Target, the bacterial small ribosomal subunit protein bS20: MANIRSQIKRNRQNEKRRLRNRIYRGSARKAIKRARLAMEAQNLEEAIEAVRLAVKRLDKAAQKGSIHKRNAARRKSRLMKRLAALQAAQQGQQAAS

Starting binder, an 86-residue minibinder: SEDELIEKVVNALGDIISHLIIIATGEGGYSDAQAIAIKKSFITYVEALIAEVERDLSSDSLLEALREVLEQTRESLAKNEHNLNQ

Structure prediction before any mutation:
């Protein structure tokens, strides 16, 4: 049976993990929002940079165990698909002009 | 870079939370005077980190975490000061 000191030590580790996970999840979420807004505004240059950052933050959060790897992969796939569609649409416009 | 600032904050807050729990549980054997000195140094460092994060316009989650730890440290400090002053 764990004693009070063992329970306190486990609580310390749990609180550190909770705080760390919140920071990494929040950082990824903010980067995804920036990417979504840039793509909605059809700002390709900003969207490229914002998606690059979001992918980096999703990878970091998954590496730290703050989000599940499958969740990170799904969100990255959706971001990359949207960016590719925006690039293709703007390349078609440039070729037509 | 913003990535370096995120890592700095995560590491600093992890260390501070760990030490606050050590002090609160009595594991470190700190007197009220020693706990006060340590917690004041934590407050100063967290305030400096908040200023750095606000200057770089980083993430709301960083500021939320920093302010949560700042509030926890201030509350804990007040208890030690009350004990010392009786």
């Amino acid at each position: 049976m764990a004693n009070i000191r063992s329970q306190i030590k486990r609580n310390r580790q749990n609180e550190k993990r909770r705080l760390r996970n919140r920071i990494y999840r929040g950082s990824a979420r903010k980067a995804i929002k920036r990417a979504r807004l840039a793509m909605e505004a059809q700002n390709l240059e900003e969207a490229i940079e914002a998606v690059r950052l979001a992918v980096k933050r999703l990878d970091k959060a998954a590496q730290k165990g703050s989000i599940h790897k499958r969740n990170a992969a799904r969100r990255k796939s959706r971001l990359m698909k949207r960016l590719a569609a925006l690039q293709a649409a703007q390349q078609g416009q440039q070729a037509a002009s | 870079s913003e990535d370096e600032l995120i890592e700095k904050v995560v590491n600093a807050l992890g260390d501070i939370i760990s030490h606050l729990i050590i002090i609160a549980t009595g594991e470190g054997g700190y007197s009220d005077a020693q706990a006060i000195a340590i917690k004041k140094s934590f407050i100063t460092y967290v305030e400096a980190l908040i200023a750095e994060v606000e200057r770089d316009l980083s993430s709301d989650s960083l500021l939320e975490a920093l302010r949560e730890v700042l509030e926890q440290t201030r509350e804990s400090l007040a208890k030690n000061e009350h004990n010392l002053n009786q």

The site is helical and rich in arginine and lysine. Binder helix 1 runs along it from target Ile8 to Tyr24 and also reaches Arg57, while helix 3 meets target Arg22 and Ile23. Every structure and binding effect described here is computed, not measured.

## Mutant 1: S58D

Binder Ser58, in a loop, grazes target Lys30. I read S58D as a predicted gain for binding. Asp58 forms a salt bridge with that lysine, the likely source of the gain, and binder Ser61 settles against target Arg22. This mutant becomes the running best.

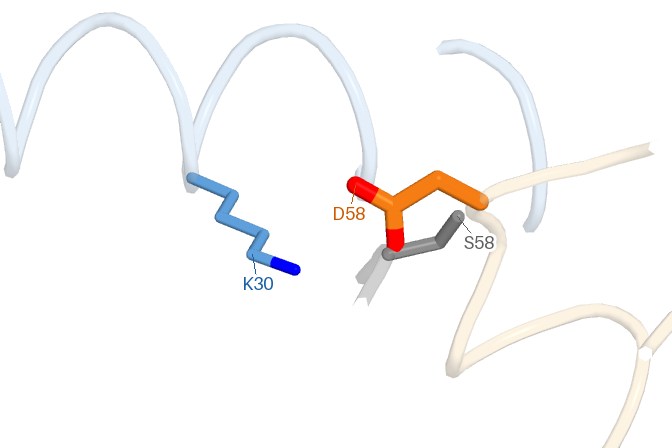
S58D beside target Lys30, with the old side chain gray, the new one orange and target residues blue. Each close-up shows one of several predicted models, with close polar atoms joined by dashes; the description keeps to bonds found in a majority of the models.

## Mutant 2: D15V/L62I

Binder Asp15 in helix 1 forms a salt bridge with target Lys16, and Leu62 in helix 3 rests on target Ile23. The model estimates that D15V/L62I diminishes binding, so both are dropped. Ile62 keeps the leucine's contact, but Val15 only brushes target Arg12. The lost charge pair probably outweighs a new hydrogen bond from binder Asn11 to target Lys16.

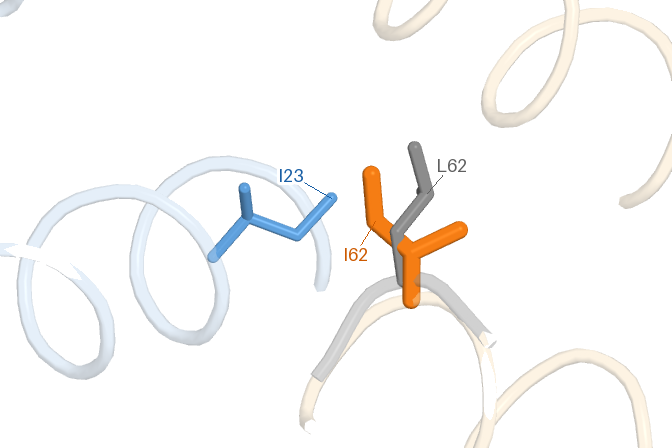
L62I beside target Ile23.

## Mutant 3: N11Q/D60Y

Binder Asn11 lightly touches target Lys16 and Arg20, while Asp60 pairs with target Lys30. Computed scoring places N11Q/D60Y below the running best. Gln11 hydrogen-bonds to target Lys16, but Tyr60 finds no steady partner, and helix 1 loses packing on target Ile8, Leu19 and Arg20. Removing an acid from this basic surface may contribute. Neither mutation is kept.

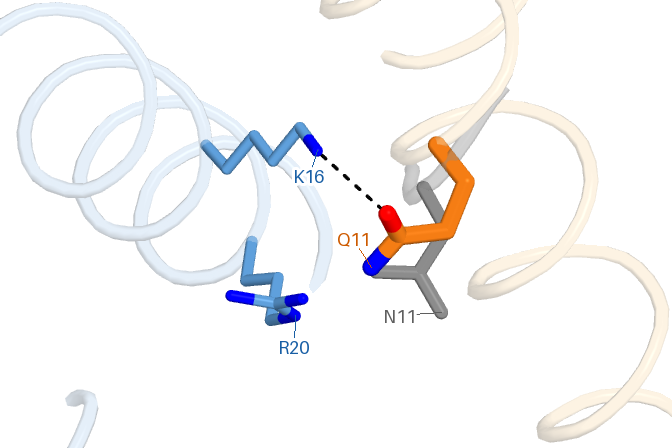
N11Q with target Lys16 and Arg20.

## Mutant 4: D3N/D58L

Binder Asp3, early in helix 1, hydrogen-bonds to target Tyr24 and bridges to Lys60 and Lys64. Binder Asp58 pairs with target Lys30. Under D3N/D58L, predicted affinity goes down, and the running best stands. The binder shifts: Asn3 hydrogen-bonds to target Arg57 and leans on Lys60, while Leu58 just reaches that arginine. Neutral side chains cannot replace the two acids' salt bridges, which likely explains the loss.

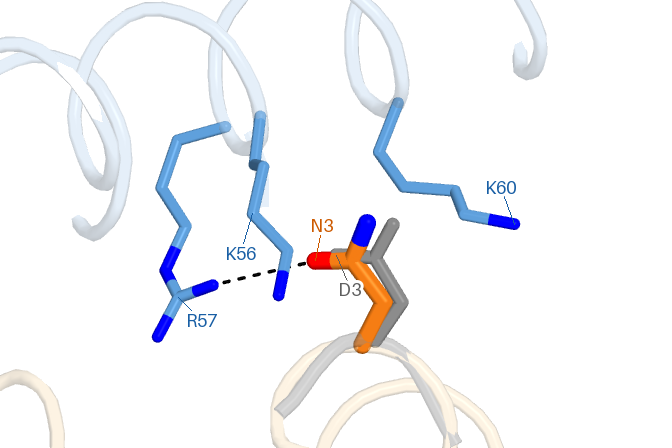
D3N with target Lys56, Arg57 and Lys60, the old binder laid onto the new pose.

## Mutant 5: L13V/I17K

In helix 1, binder Leu13 lies against target Leu19, and Ile17 skims target Glu15. With the change to L13V/I17K, the binder's modelled hold is tighter. Val13 retains the packing, and Lys17 forms a salt bridge with target Glu15, plausibly benefiting from a rare acid in this site. Binder Asn11 and Ala65 gain contacts with target Lys16 and Leu19, respectively, though helix 3 loses contacts with target Arg22. Both mutations carry forward.

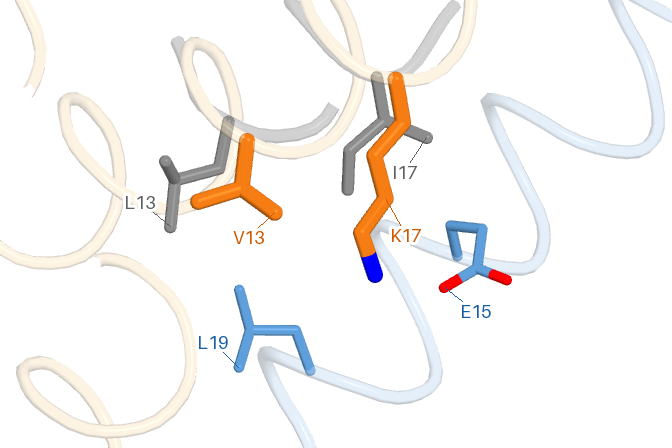
L13V/I17K with target Glu15 and Leu19.

## Mutant 6: E7D/A65F

Binder Glu7 bridges to target Arg20, and Ala65 in helix 3 touches target Leu19. Carrying E7D/A65F, the modelled complex appears less stable than the running best, which stays. Both new residues keep the old partners, but binder Val13, Ile22 and Ser61 lose their packing. The phenyl ring may crowd the space around target Leu19, or the shorter acid may pull helix 1 out of place.

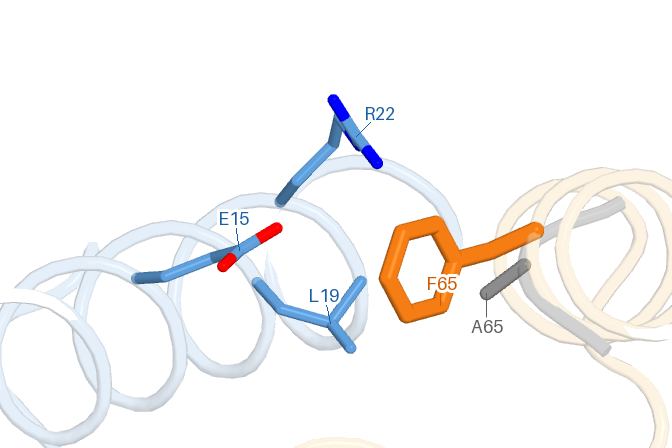
A65F with target Glu15, Leu19 and Arg22.

## Mutant 7: S59D

Binder Ser59, in the loop before helix 3, has no steady target contact. As I see the prediction, S59D is a non-event for binding. Asp59 only grazes target Ile23, which binder Ser61 stops packing against. Extra negative charge seems to offer little without a basic partner, and the mutation is left behind.

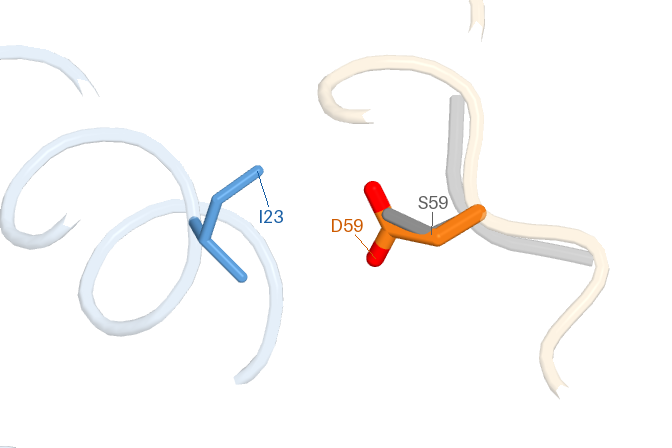
S59D beside target Ile23.

## Mutant 8: D3Q/G14W

Binder Asp3 holds target Tyr24, Lys60 and Lys64, while Gly14, midway along helix 1, just touches target Arg12 and Lys16. The model estimates that D3Q/G14W greatly diminishes binding, and it is discarded. The binder cannot be placed reliably, so there are no contacts to interpret. Tryptophan may be too large to fit between the helices, and glutamine lacks the aspartate's charge.

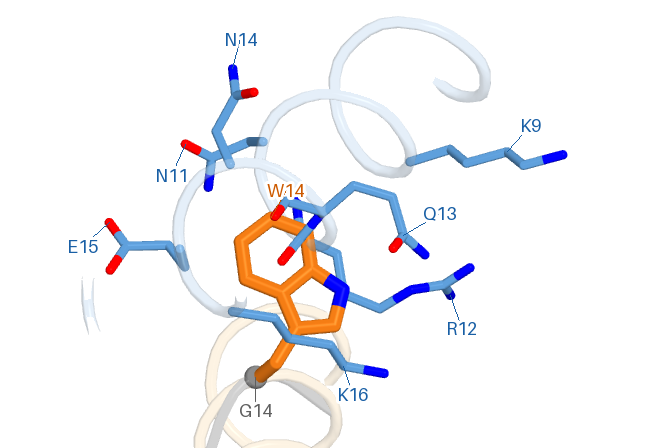
G14W laid onto the earlier design's pose, near target residues including Arg12, Glu15 and Lys16.

## Mutant 9: D3F/E27D

Binder Asp3 has the same three partners, and Glu27, in a loop, pairs with target Arg5. Scoring of D3F/E27D puts its predicted binding below the running best. Asp27 preserves its salt bridge, while Phe3 lies against target Tyr24, Lys56 and Lys60. Aromatic packing seems a poor substitute for the aspartate's hydrogen bond and charge pairs. Neither mutation is kept.

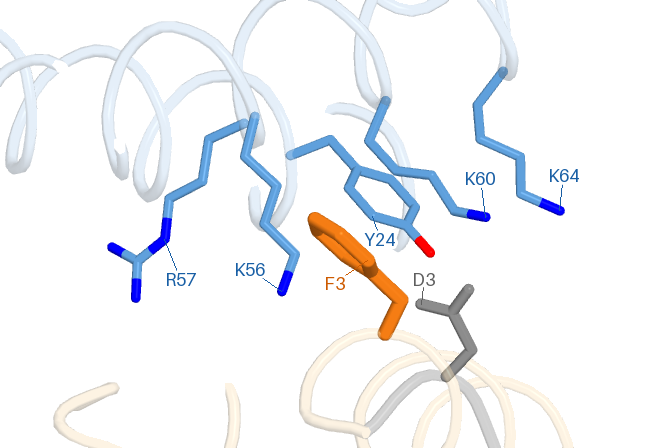
D3F with target Tyr24, Lys56, Arg57, Lys60 and Lys64.

## Mutant 10: T25M/S61D

Binder Thr25, at the end of helix 1, contacts target Ile4, and Ser61 in helix 3 contacts target Ile23. Under T25M/S61D, computed affinity goes up. Both contacts persist, and Asp61 adds a salt bridge and a backbone hydrogen bond with target Arg22. These bonds are a plausible cause, though methionine may also suit its nonpolar partner better than threonine. Both mutations join the running best.

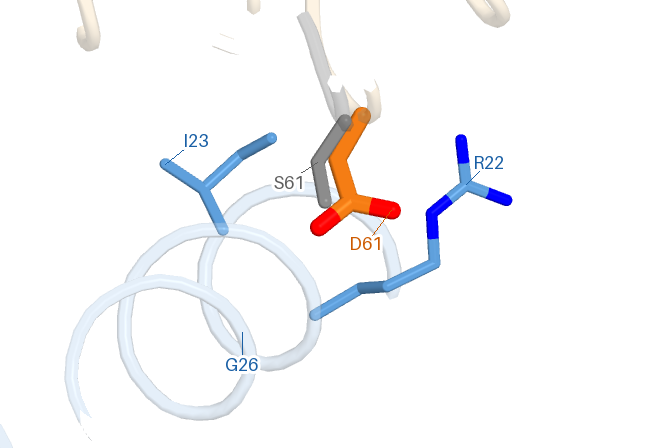
S61D with target Arg22, Ile23 and Gly26.

## Mutant 11: D15V/F42L

Binder Asp15 now bridges to both target Arg12 and Lys16, while Phe42 in helix 2 makes no lasting target contact. The predicted effect of D15V/F42L is a looser hold, so it is dropped. Val15 merely brushes target Arg12, Leu42 has no target partner, and binder Asp3, Val10 and Ser18 lose contacts. As in mutant 2, I suspect the missing acid, although Leu42 could affect the binder's fold.

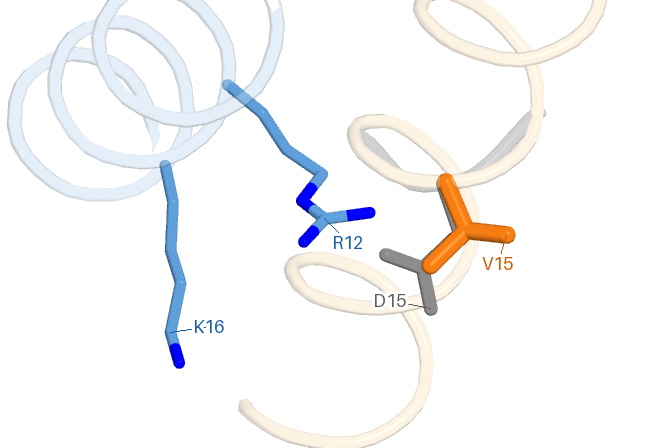
D15V with target Arg12 and Lys16.

## Mutant 12: I6Y

Binder Ile6 in helix 1 nestles against target Ile23 and Tyr24. Carrying I6Y, the predicted complex appears far less stable than the running best. Tyr6 keeps target Ile23 and hydrogen-bonds to Ser27, but leaves Tyr24. The binder moves, losing hydrogen bonds from its Asp3 and Asp61 and packing from its Met25. The ring is probably too bulky for this spot, and Ile6 stays.

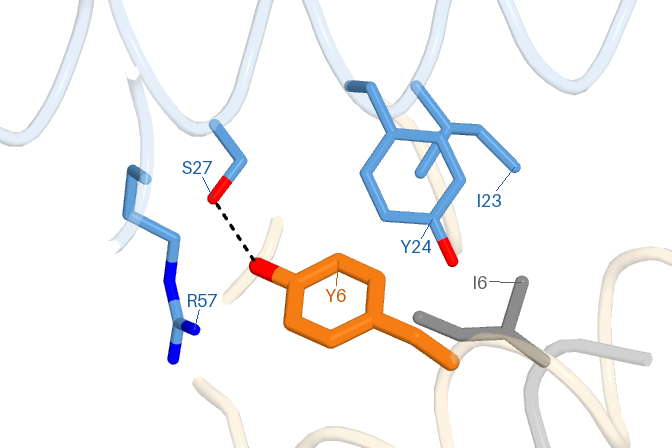
I6Y with target Ile23, Tyr24, Ser27 and Arg57.

## Mutant 13: D15Q/D61E

Binder Asp15 pairs with target Arg12 and Lys16, while Asp61 bonds to target Arg22 and touches Ile23. To my eye, D15Q/D61E is a predicted loss for binding. Gln15 scarcely reaches target Arg12, and Glu61 lies against target Arg22, Ile23 and Gly26 without the earlier bonds. Charge may matter at the first position and length at the second. Both aspartates stay.

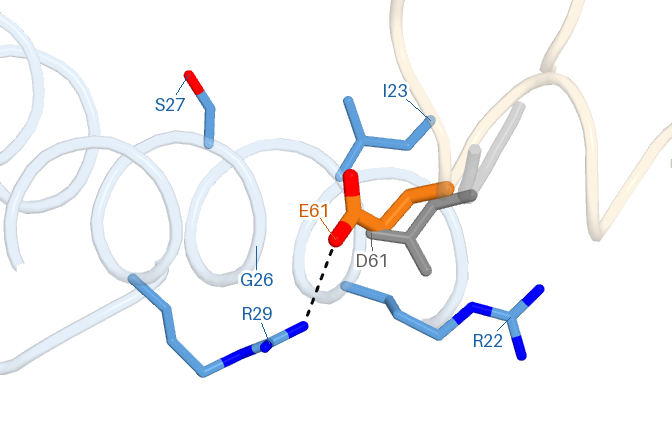
D61E with target Arg22, Ile23, Gly26, Ser27 and Arg29.

## Mutant 14: N11Y/K17Q

Binder Asn11 hydrogen-bonds to target Lys16, and Lys17 pairs with target Glu15. By the model's estimate, N11Y/K17Q sharply diminishes binding, and it is set aside. Tyr11 offers the target lysine only packing, Gln17 has no stable contact, and binder Asp61 loses its backbone hydrogen bond. Giving up these polar links together likely accounts for the drop.

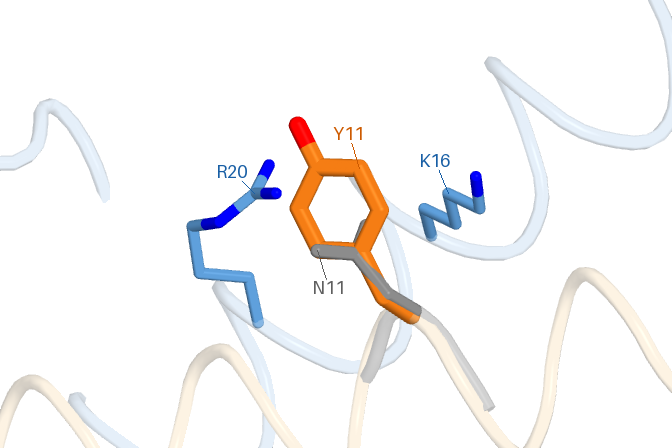
N11Y with target Lys16 and Arg20.

## Mutant 15: G14D/S18N

Binder Gly14 skims target Arg12 and Lys16, and Ser18, a turn further on, rests on that arginine. Computed scoring places G14D/S18N about level with the running best, which stands. Asp14 bridges to target Arg12 and lies against Lys16, and Asn18 keeps the serine's contact. Binder Asp15, however, loses its bridge to target Lys16, and binder Val13 and Ile22 lose packing, so gains and losses may cancel.

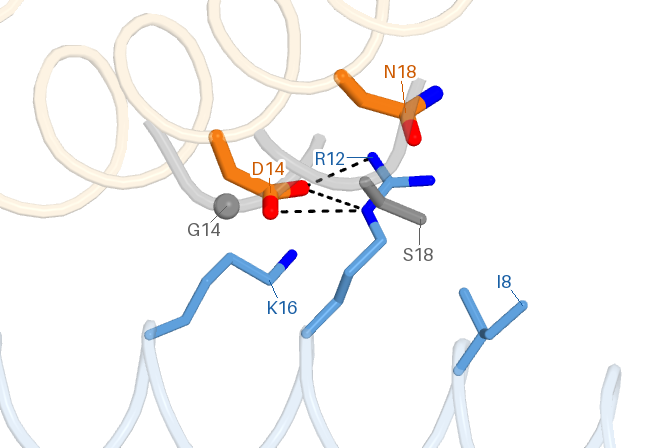
G14D/S18N with target Ile8, Arg12 and Lys16.

## Mutant 16: L62D

Binder Leu62 sits against target Ile23. Under L62D, predicted affinity rises, and the mutation is kept. Asp62 retains that contact but forms no salt bridge, so its own contacts do not explain the gain. Elsewhere, binder Asp60 pairs with target Lys30 and binder Asp3 packs against target Lys60. A better overall charge match may be responsible.

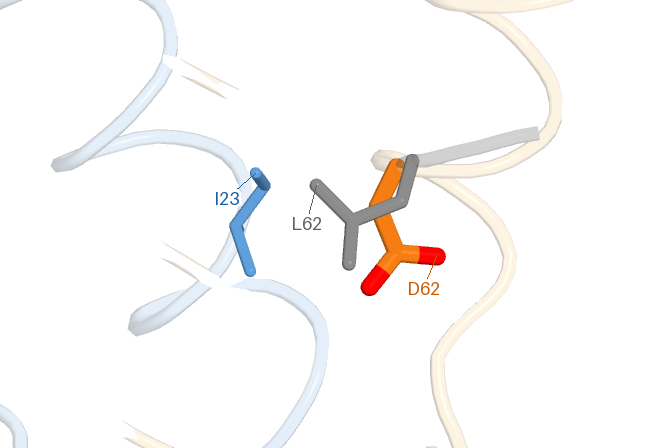
L62D beside target Ile23.

## The resulting design

The best design overall is mutant 16, which carries L13V/I17K/T25M/S58D/S61D/L62D. It is predicted to bind far better than the start, with a confidently modelled interface.

Its sequence: SEDELIEKVVNAVGDIKSHLIIIAMGEGGYSDAQAIAIKKSFITYVEALIAEVERDLDSDDDLEALREVLEQTRESLAKNEHNLNQ

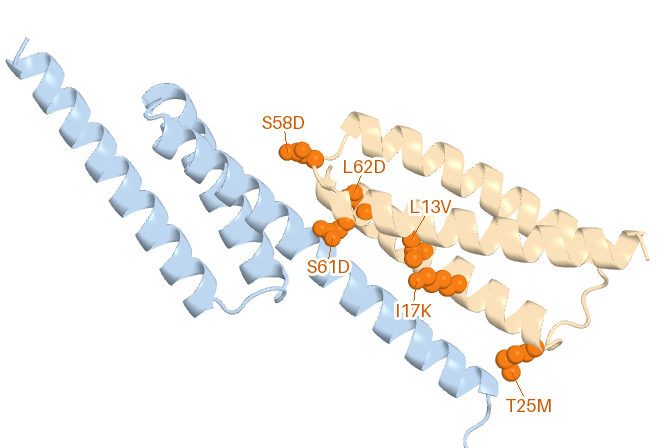
The final complex, target pale blue and binder pale orange, with side chains that differ from the start as orange spheres.

## What this target wants

The predictions favor acids placed within reach of the target's basic residues. On binder helix 1, Glu2 meets target Arg57, Asp3 meets Lys60 and Lys64, Glu7 meets Arg20, and Asp15 meets Arg12 and Lys16. Around the start of helix 3 they favor a run of aspartates: binder Asp58 and Asp60 for target Lys30, Asp61 for target Arg22, and Asp62 beside target Ile23. Lysine at binder position 17 also looks useful, though it is never tested alone and its bridge to target Glu15 is not among the final contacts.

Packing relies on compact nonpolar side chains: binder Ile6 on target Ile23 and Tyr24, and binder Val10, Val13 and Ala65 around target Leu19. Binder Ile22 and Met25 cover the patch formed by target Ile4 and Ile8.

The predictions disfavor tyrosine at binder position 6. On evidence from paired mutations, they also argue against neutralizing binder Asp3, Asp15, Asp58 or Asp60, lengthening Asp61, and placing large aromatic rings at positions 11, 14 or 65.